User: How can a small binder grip a protein surface that mixes oily and aromatic side chains with charges and flexible loops? The target is a CENP-V/GFA domain-containing protein from Rhodosorus marinus, and the binder has 66 residues.

Target: MWLECTKEKKANMAQELKNKDGMVIEGSCHCGKVKIKFISYTPCPFNVCHCHTDTKTAGAYTVNIMGVTSSLEVTGKEHLQTYRAVLENPDGTTKLSQHERKFCSHCASYLYAWDERWAAAFYPFYSCIDTPLPAIPTVQQSHMMLESKMDFILVPPGVPSENMFEQFPNRSIAKWHRDHGYFVPDDVPS

Starting binder: VPSRRKNRQVTVEELIELLEEAESLEDAREIVMYFQVHGGRDEATFSEEQLAGLSPETRALLRRVF

The two are predicted to dock like this:
């Protein structure tokens, strides 16, 4: 029995999940007028997006993590503004995206995205995060929306081909974290 | 969207409802992108009845992704 308990503990330690209590993360805009504080069970900055909207609104690409919306505290909300991308239909008509991009009105820093359709999660922009996050080796990176990648930007040589996506990834942020030994509660939006 | 609950993932049925309401292929592409990123059903499958309610372009999109 003790030996079997030790084997189960080794199996459980091999499957022992990281970040079981969630990680408290803080971020800020460049001018400091907007600050955010939240909890994340999915803090790994593995997912690189090259979509056209992100390259126009944030930088040459984005890396976003996922946070628990109900834990989000925002300081300086009066400086927080929302951008919703204009989606153009083939017939020339337009619609505003339901995806809300939040930025500082003073310094233009992109801070996070939120979408009512998946309201329980939000997507902090990696560059605004001040709290040290888990290091992600190149072999674990995922690159999506490569069809829109800027020609100047290179995908690092160590990124596996199965992690390179012309459009959408084949694995959710939550599943990626579970596959890499992180605890992700069932009631946290994936 | 009133059908969304903070304590569960979006179902295939909810994805289909969102896609039926999509106003364009670009709207549908955004919906699918966030479904994949948010941890919808990683191995989602669709019935012919579900697919029949979608535009041809949206059906083609789903077949490429899933």
């Amino acid at each position: 029995m003790w030996l079997e308990c030790t084997k189960e503990k080794k199996a459980n330690m091999a499957q022992e999940l990281k970040n079981k209590d969630g990680m408290v993360i803080e971020g800020s805009c460049h001018c400091g007028k907007v600050k955010i504080k939240f909890i994340s069970y999915t803090p790994c900055p593995f997912n690189v997006c090259h979509c056209h909207t992100d390259t126009k609104t944030a930088g040459a690409y984005t890396v976003n993590i996922m946070g628990v919306t109900s834990s989000l505290e925002v300081t300086g909300k009066e400086h927080l503004q929302t951008y919703r991308a204009v989606l153009e239909n083939p017939d020339g008509t337009t619609k505003l995206s339901q995806h809300e991009r939040k930025f500082c009105s003073h310094c233009a820093s992109y801070l996070y995205a939120w979408d009512e359709r998946w309201a329980a999660a939000f997507y902090p922009f990696y560059s605004c995060i001040d709290t040290p996050l888990p290091a992600i080796p190149t072999v674990q990176q995922s690159h999506m929306m490569l069809e829109s990648k800027m020609d100047f930007i290179l995908v690092p040589p160590g990124v596996p081909s199965e992690n390179m996506f012309e459009q959408f990834p084949n694995r959710s942020i939550a599943k990626w974290h579970r596959d890499h030994g992180y605890f992700v509660p069932d009631d946290v939006p994936s | 969207v009133p059908s969304r609950r903070k304590n569960r993932q979006v179902t295939v049925e909810e994805l289909i409802e969102l896609l039926e309401e999509a106003e364009s292929l670009e709207d549908a592409r955004e919906i699918v992108m966030y479904f994949q990123v948010h941890g919808g059903r990683d191995e989602a499958t669709f019935s012919e009845e579900q697919l029949a309610g979608l535009s041809p372009e949206t059906r083609a999109l789903l077949r490429r992704v899933f």

Model: It has to bury nonpolar surface while finding partners for the polar groups it covers. All structures and binding effects here come from computation, not measurement. The starting binder, our first parent, has no reliably predicted position on the target.

User: Does Tyr34→Phe impair binding?

Model: No, predicted binding is intact, and the parent stays. Without its hydroxyl, this second-helix ring lies against the target's His99 and Trp118, but those contacts bring no clear gain.

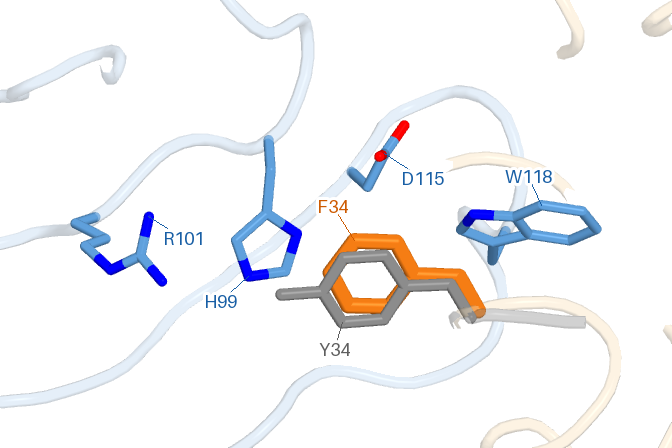
Tyr34→Phe near target His99 and Trp118, with the old side chain gray, the new one orange and target residues blue. These views use one predicted model apiece and draw its polar contacts as dashes; the description keeps to bonds found in a majority of the models.

User: True or false: with Lys6→Glu, His38→Leu and Val65→Phe, the candidate no longer binds as well as the parent.

Model: False; it is predicted to bind about as well, so the parent remains. Glu6, in the opening loop, grazes target Ala120. Leu38 meets target Tyr123, and Phe65, in the last helix, meets target Gln167 and Phe168.

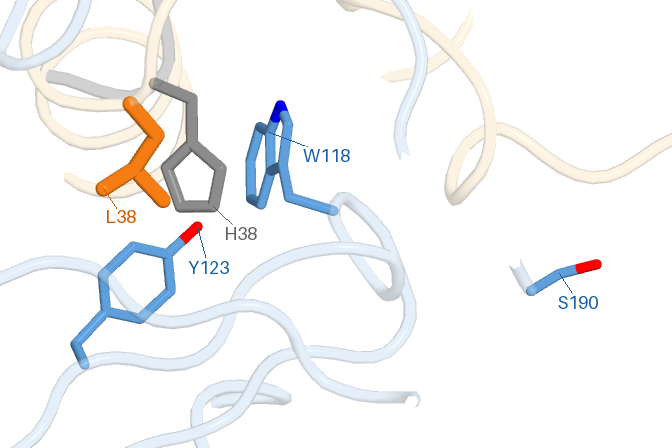
His38→Leu with target Trp118 and Tyr123.

User: Is the candidate with Lys6→Glu, Asn7→Asp and Gln9→Pro a stronger binder?

Model: No, it is modelled as about the same and is set aside. The opening loop becomes more acidic and probably stiffer, yet the binder's placement stays uncertain.

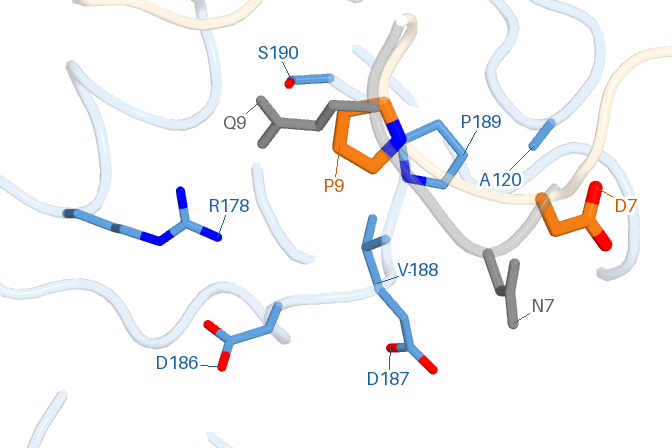
Asn7→Asp and Gln9→Pro near target Ala120, Asp186 and Ser190.

User: True or false: Arg29→Glu would boost affinity.

Model: False; predicted affinity stays level, and the parent stands. Reversing this second-helix charge still yields no dependable binding arrangement.

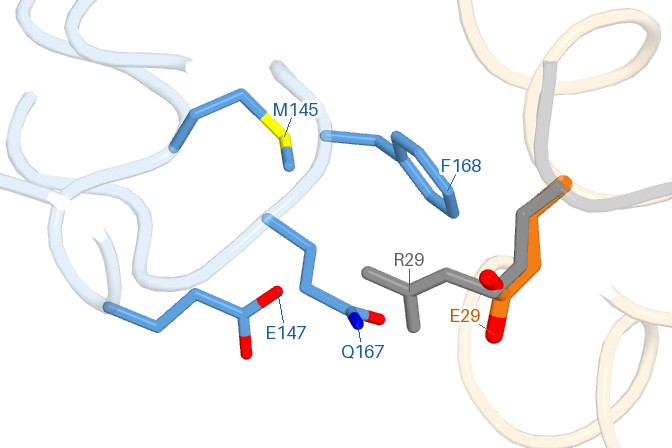
Arg29→Glu near target Glu147, Gln167 and Phe168.

User: What are Arg8→Asn and Gln36→Val likely to do to binding?

Model: Likely enhance it, and this candidate becomes the parent. The binder now has a defined position. Asn8 hydrogen-bonds to the backbone of target Trp118 and Ala120, while Val36 rests against target Pro169. A short amide suits exposed backbone, and valine suits proline's nonpolar ring, but either replacement could account for the gain.

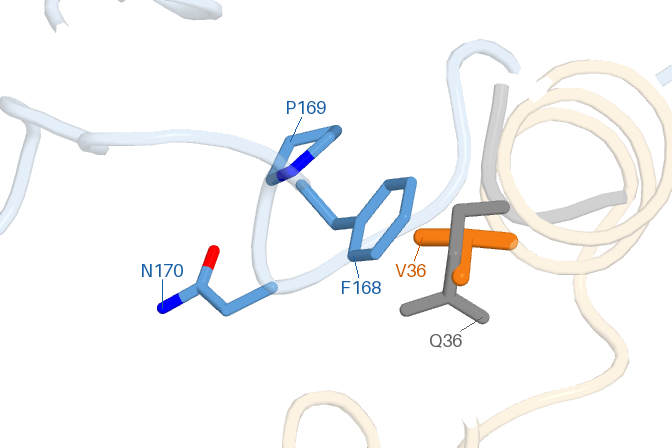
Gln36→Val beside target Phe168 and Pro169.

User: Does the candidate with Ser24→Trp, Asp27→Gln and Arg29→Gln lose affinity?

Model: Yes, predicted affinity falls sharply, and it is dropped. In the parent, loop residue Ser24 touches target Asn89, Asp27 forms salt bridges with target Lys95 and Arg117, and Arg29 leans on target Phe168. The candidate has no reliable placement. Neutralizing Asp27 is a plausible cause, though bulky Trp24 or the loss of Arg29 could also matter.

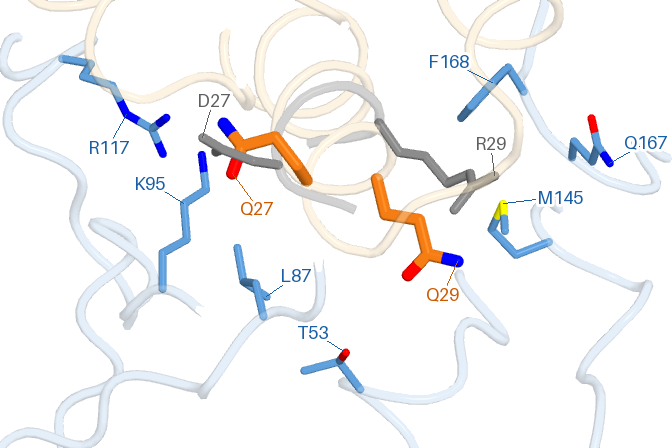
Arg29→Gln and Asp27→Gln with target Lys95, Arg117 and Phe168.

User: Do Glu23→Phe and Tyr34→Glu impair binding?

Model: Yes, severely in the prediction, so the parent stays. Its Glu23 pairs with target Lys95, and its Tyr34 nestles among target His99, Trp118 and Tyr123, hydrogen-bonding to the histidine. The replacements remove a salt bridge and put a charge where an aromatic ring fits. Either might explain why the binder's position becomes uncertain.

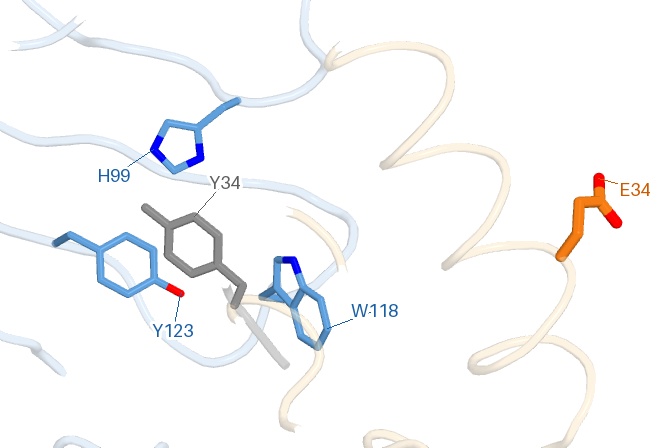
Tyr34→Glu, overlaid on the parent's pose, with target His99, Trp118 and Tyr123.

User: True or false: with Leu18→Ser, Glu26→Asp and Tyr34→Phe, the candidate no longer binds as well as the parent.

Model: True, it is predicted to bind less well and is discarded. Leu18, in the first helix, touches target Trp118, whereas Ser18 makes no lasting contact. The shorter Asp26 gives up target Leu87 and a hydrogen bond to the Glu88 backbone. Phe34 loses target Tyr123 and the bond to His99, and the opening loop also sheds hydrogen bonds. The blame cannot be divided.

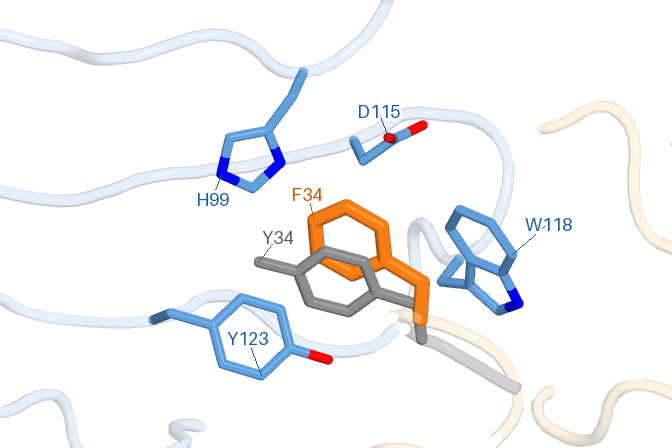
Tyr34→Phe among target His99, Trp118 and Tyr123.

User: Is the candidate with Asn7→Met and Val37→Asn a stronger binder?

Model: No, its predicted binding is about equal, and the parent remains. Position 7 trades hydrogen bonds with target Asp186 and Ser190 for nonpolar contact with target Val68, Ala121 and Val188, while the binder's Asn8 changes partners. Asn37 keeps valine's contact and backbone hydrogen bond with target Ile173. The loop's gains and losses may cancel.

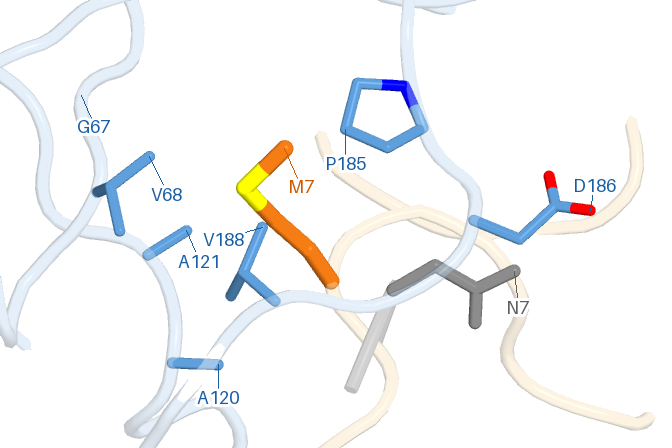
Asn7→Met near target Val68, Ala121 and Val188.

User: True or false: Val32→Ile would boost affinity.

Model: True, predicted affinity goes up, making this the parent. Both side chains reach from the second helix to target Phe168, and isoleucine's extra carbon probably covers the ring better. The gain comes even though the binder's Arg41 loses a hydrogen bond to the backbone of target Pro169.

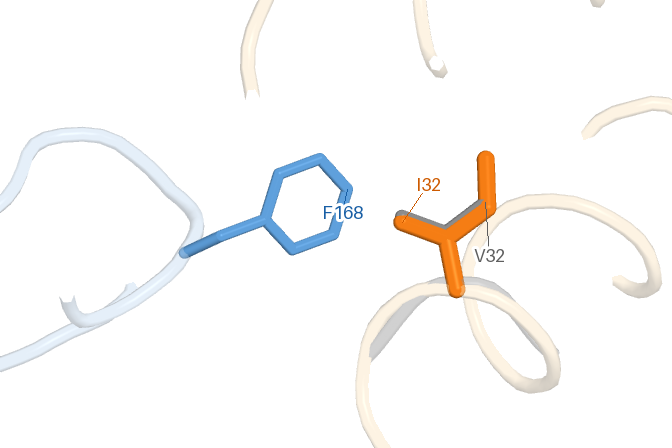
Val32→Ile against target Phe168.

User: What are Tyr34→Phe and Arg64→Leu likely to do to binding?

Model: Likely nothing, so the parent is kept. Phe34 retains its aromatic neighbours but loses the hydrogen bond to target His99, suggesting that the ring matters more than the hydroxyl. Arg64 only brushes target Gln167, whereas Leu64 settles against it and Phe168, without a net gain.

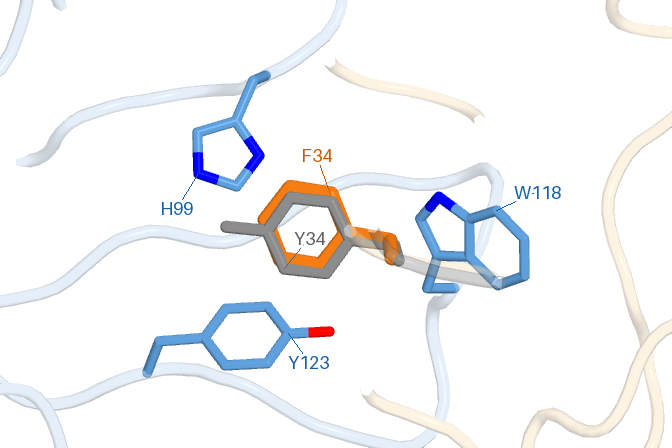
Tyr34→Phe with target His99, Trp118 and Tyr123.

User: Does the candidate with Arg5→Ser and Glu26→Gln lose affinity?

Model: Yes, predicted affinity is lost, and it is dropped. Ser5 gives up a faint contact with target Ala120, and the binder's Asn8 loses its hydrogen bond there. Gln26 keeps glutamate's contacts with target Leu87 and Glu88. A looser loop or the removed charges may be responsible, but the contacts do not settle it.

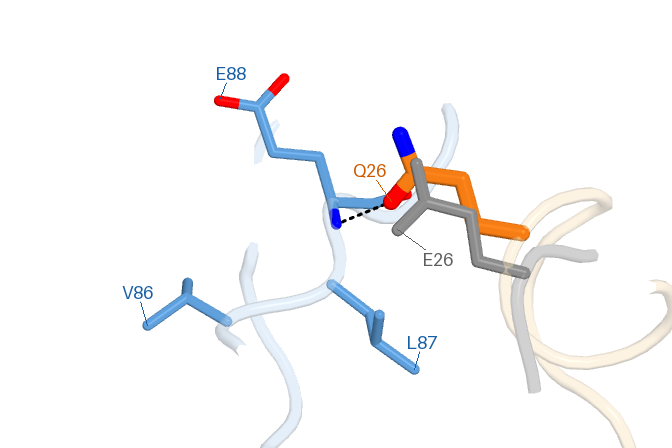
Glu26→Gln beside target Leu87 and Glu88.

User: Do Lys6→Pro and Val37→Ile impair binding?

Model: No, they improve predicted binding, and both enter the parent. Lys6 only skims the target, while Pro6 sits against target Asp187 and may stiffen the opening loop. Ile37 preserves the backbone hydrogen bond to target Ile173 and offers it more nonpolar surface. Neither replacement is tested alone.

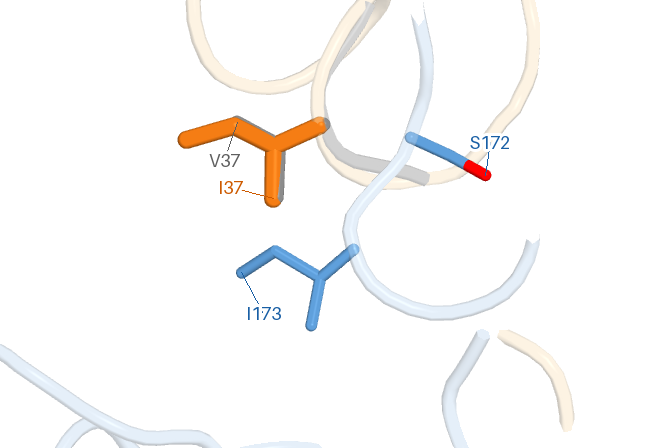
Val37→Ile with target Ser172 and Ile173.

User: True or false: with Ser3→Lys, Ser24→Asp and Ile32→Val, the candidate no longer binds as well as the parent.

Model: True, it is modelled to bind less well, so the parent stands. Lys3 loses serine's backbone hydrogen bond with target Arg117. Asp24 presses on target Leu87, which serine only grazes, and nearby Asp27 loses its salt bridge to target Lys95. Val32 still touches target Phe168 but undoes an earlier gain.

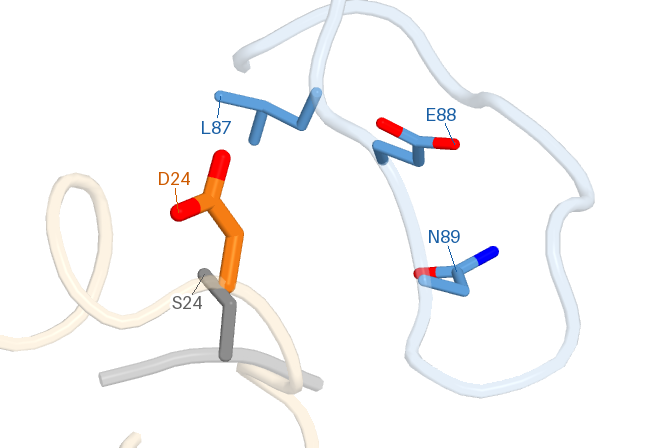
Ser24→Asp near target Leu87, Glu88 and Asn89.

User: Is the candidate with just Ser24→Asp and Ile32→Val a stronger binder?

Model: No, it is predicted to be far weaker and is discarded. Asp24, like serine, makes only glancing contacts, and Val32 stays on target Phe168. The binder's Arg29 slips off that ring, and its Pro6 leaves target Asp187. The contacts do not clearly explain why the drop is larger without Lys3.

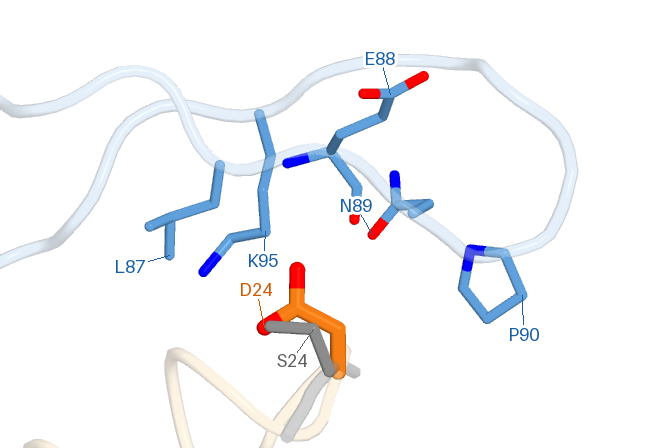
Ser24→Asp near target Asn89, Pro90 and Lys95.

User: True or false: Arg4→Asp, Leu18→Met and Gly39→Val would boost affinity.

Model: True, computed affinity rises, and this becomes the parent. Met18 rests against target Trp118, which leucine only brushes in the previous parent, and the binder's Asn7 shifts onto that tryptophan too. Asp4 gains a faint contact with target Pro189, and Val39, like glycine, skims target Ser172. Flexible methionine may fit the ring better, though the gain belongs to the set.

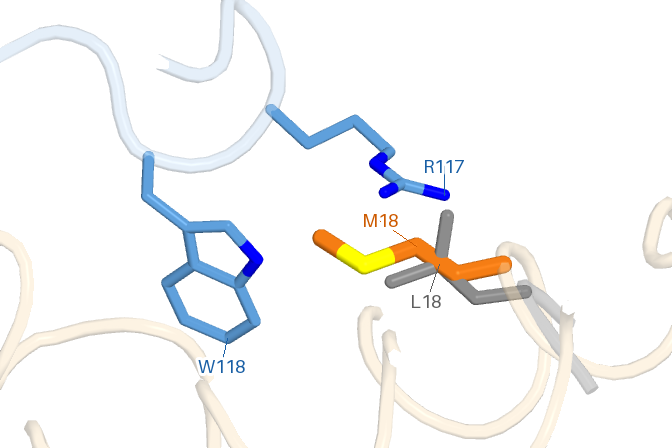
Leu18→Met beside target Arg117 and Trp118.

User: What are Val1→Met, Ser24→Asp and Ile32→Val likely to do to binding?

Model: Likely diminish it greatly, so the parent stays. Position 1 has no lasting target contact either way, and Val32 remains on target Phe168. Asp24 gains a hydrogen bond to target Asn89, and the binder's Glu23 gains a salt bridge to target Lys95, so the contacts do not explain the loss. Asp24 always appears with Val32, leaving its own effect unknown.

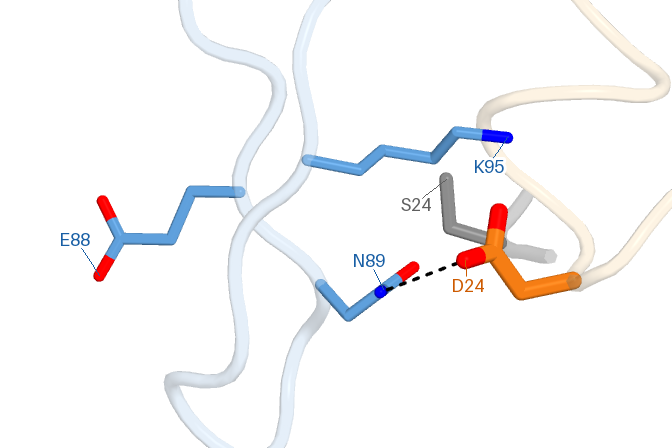
Ser24→Asp with target Glu88, Asn89 and Lys95.

User: Which design is best overall?

Model: The one carrying Arg4→Asp, Lys6→Pro, Arg8→Asn, Leu18→Met, Val32→Ile, Gln36→Val, Val37→Ile and Gly39→Val. It is predicted to bind far better than the start, with a confidently modelled interface.

Final binder: VPSDRPNNQVTVEELIEMLEEAESLEDAREIIMYFVIHVGRDEATFSEEQLAGLSPETRALLRRVF

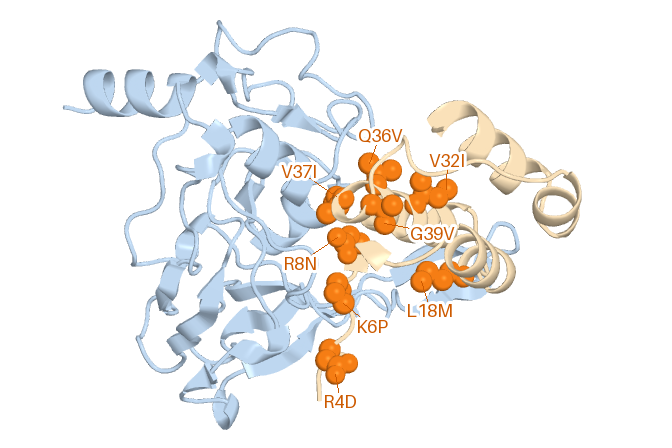
The final complex, with the target pale blue, the binder pale orange and side chains that differ from the start as orange spheres.

User: What does this target want from a binder?

Model: The predictions favor a largely nonpolar second helix with acidic residues at its start. Ile32 covers target Phe168, the only gain traced to a single replacement, and Met33, Leu61 and Val65 join it there. Val36 meets target Pro169, and Ile37 meets target Ile173, though its backbone hydrogen bond also survives with asparagine.

Target Trp118 is the other hub, surrounded by the binder's Val10, Met18, Tyr34, Phe35 and His38. An aromatic ring appears to suit position 34, with the hydroxyl dispensable. Asp27 pairs with target Lys95 and Arg117, and Glu30 with Arg117, while Pro6 and Asn7 hold the opening loop against the target.

The predictions argue against shrinking Ile32, especially alongside Asp24. They also disfavor combinations that remove the acids at 23, 26 or 27, shorten Glu26, put serine at 18 or place a charge at 34, although those effects are never isolated.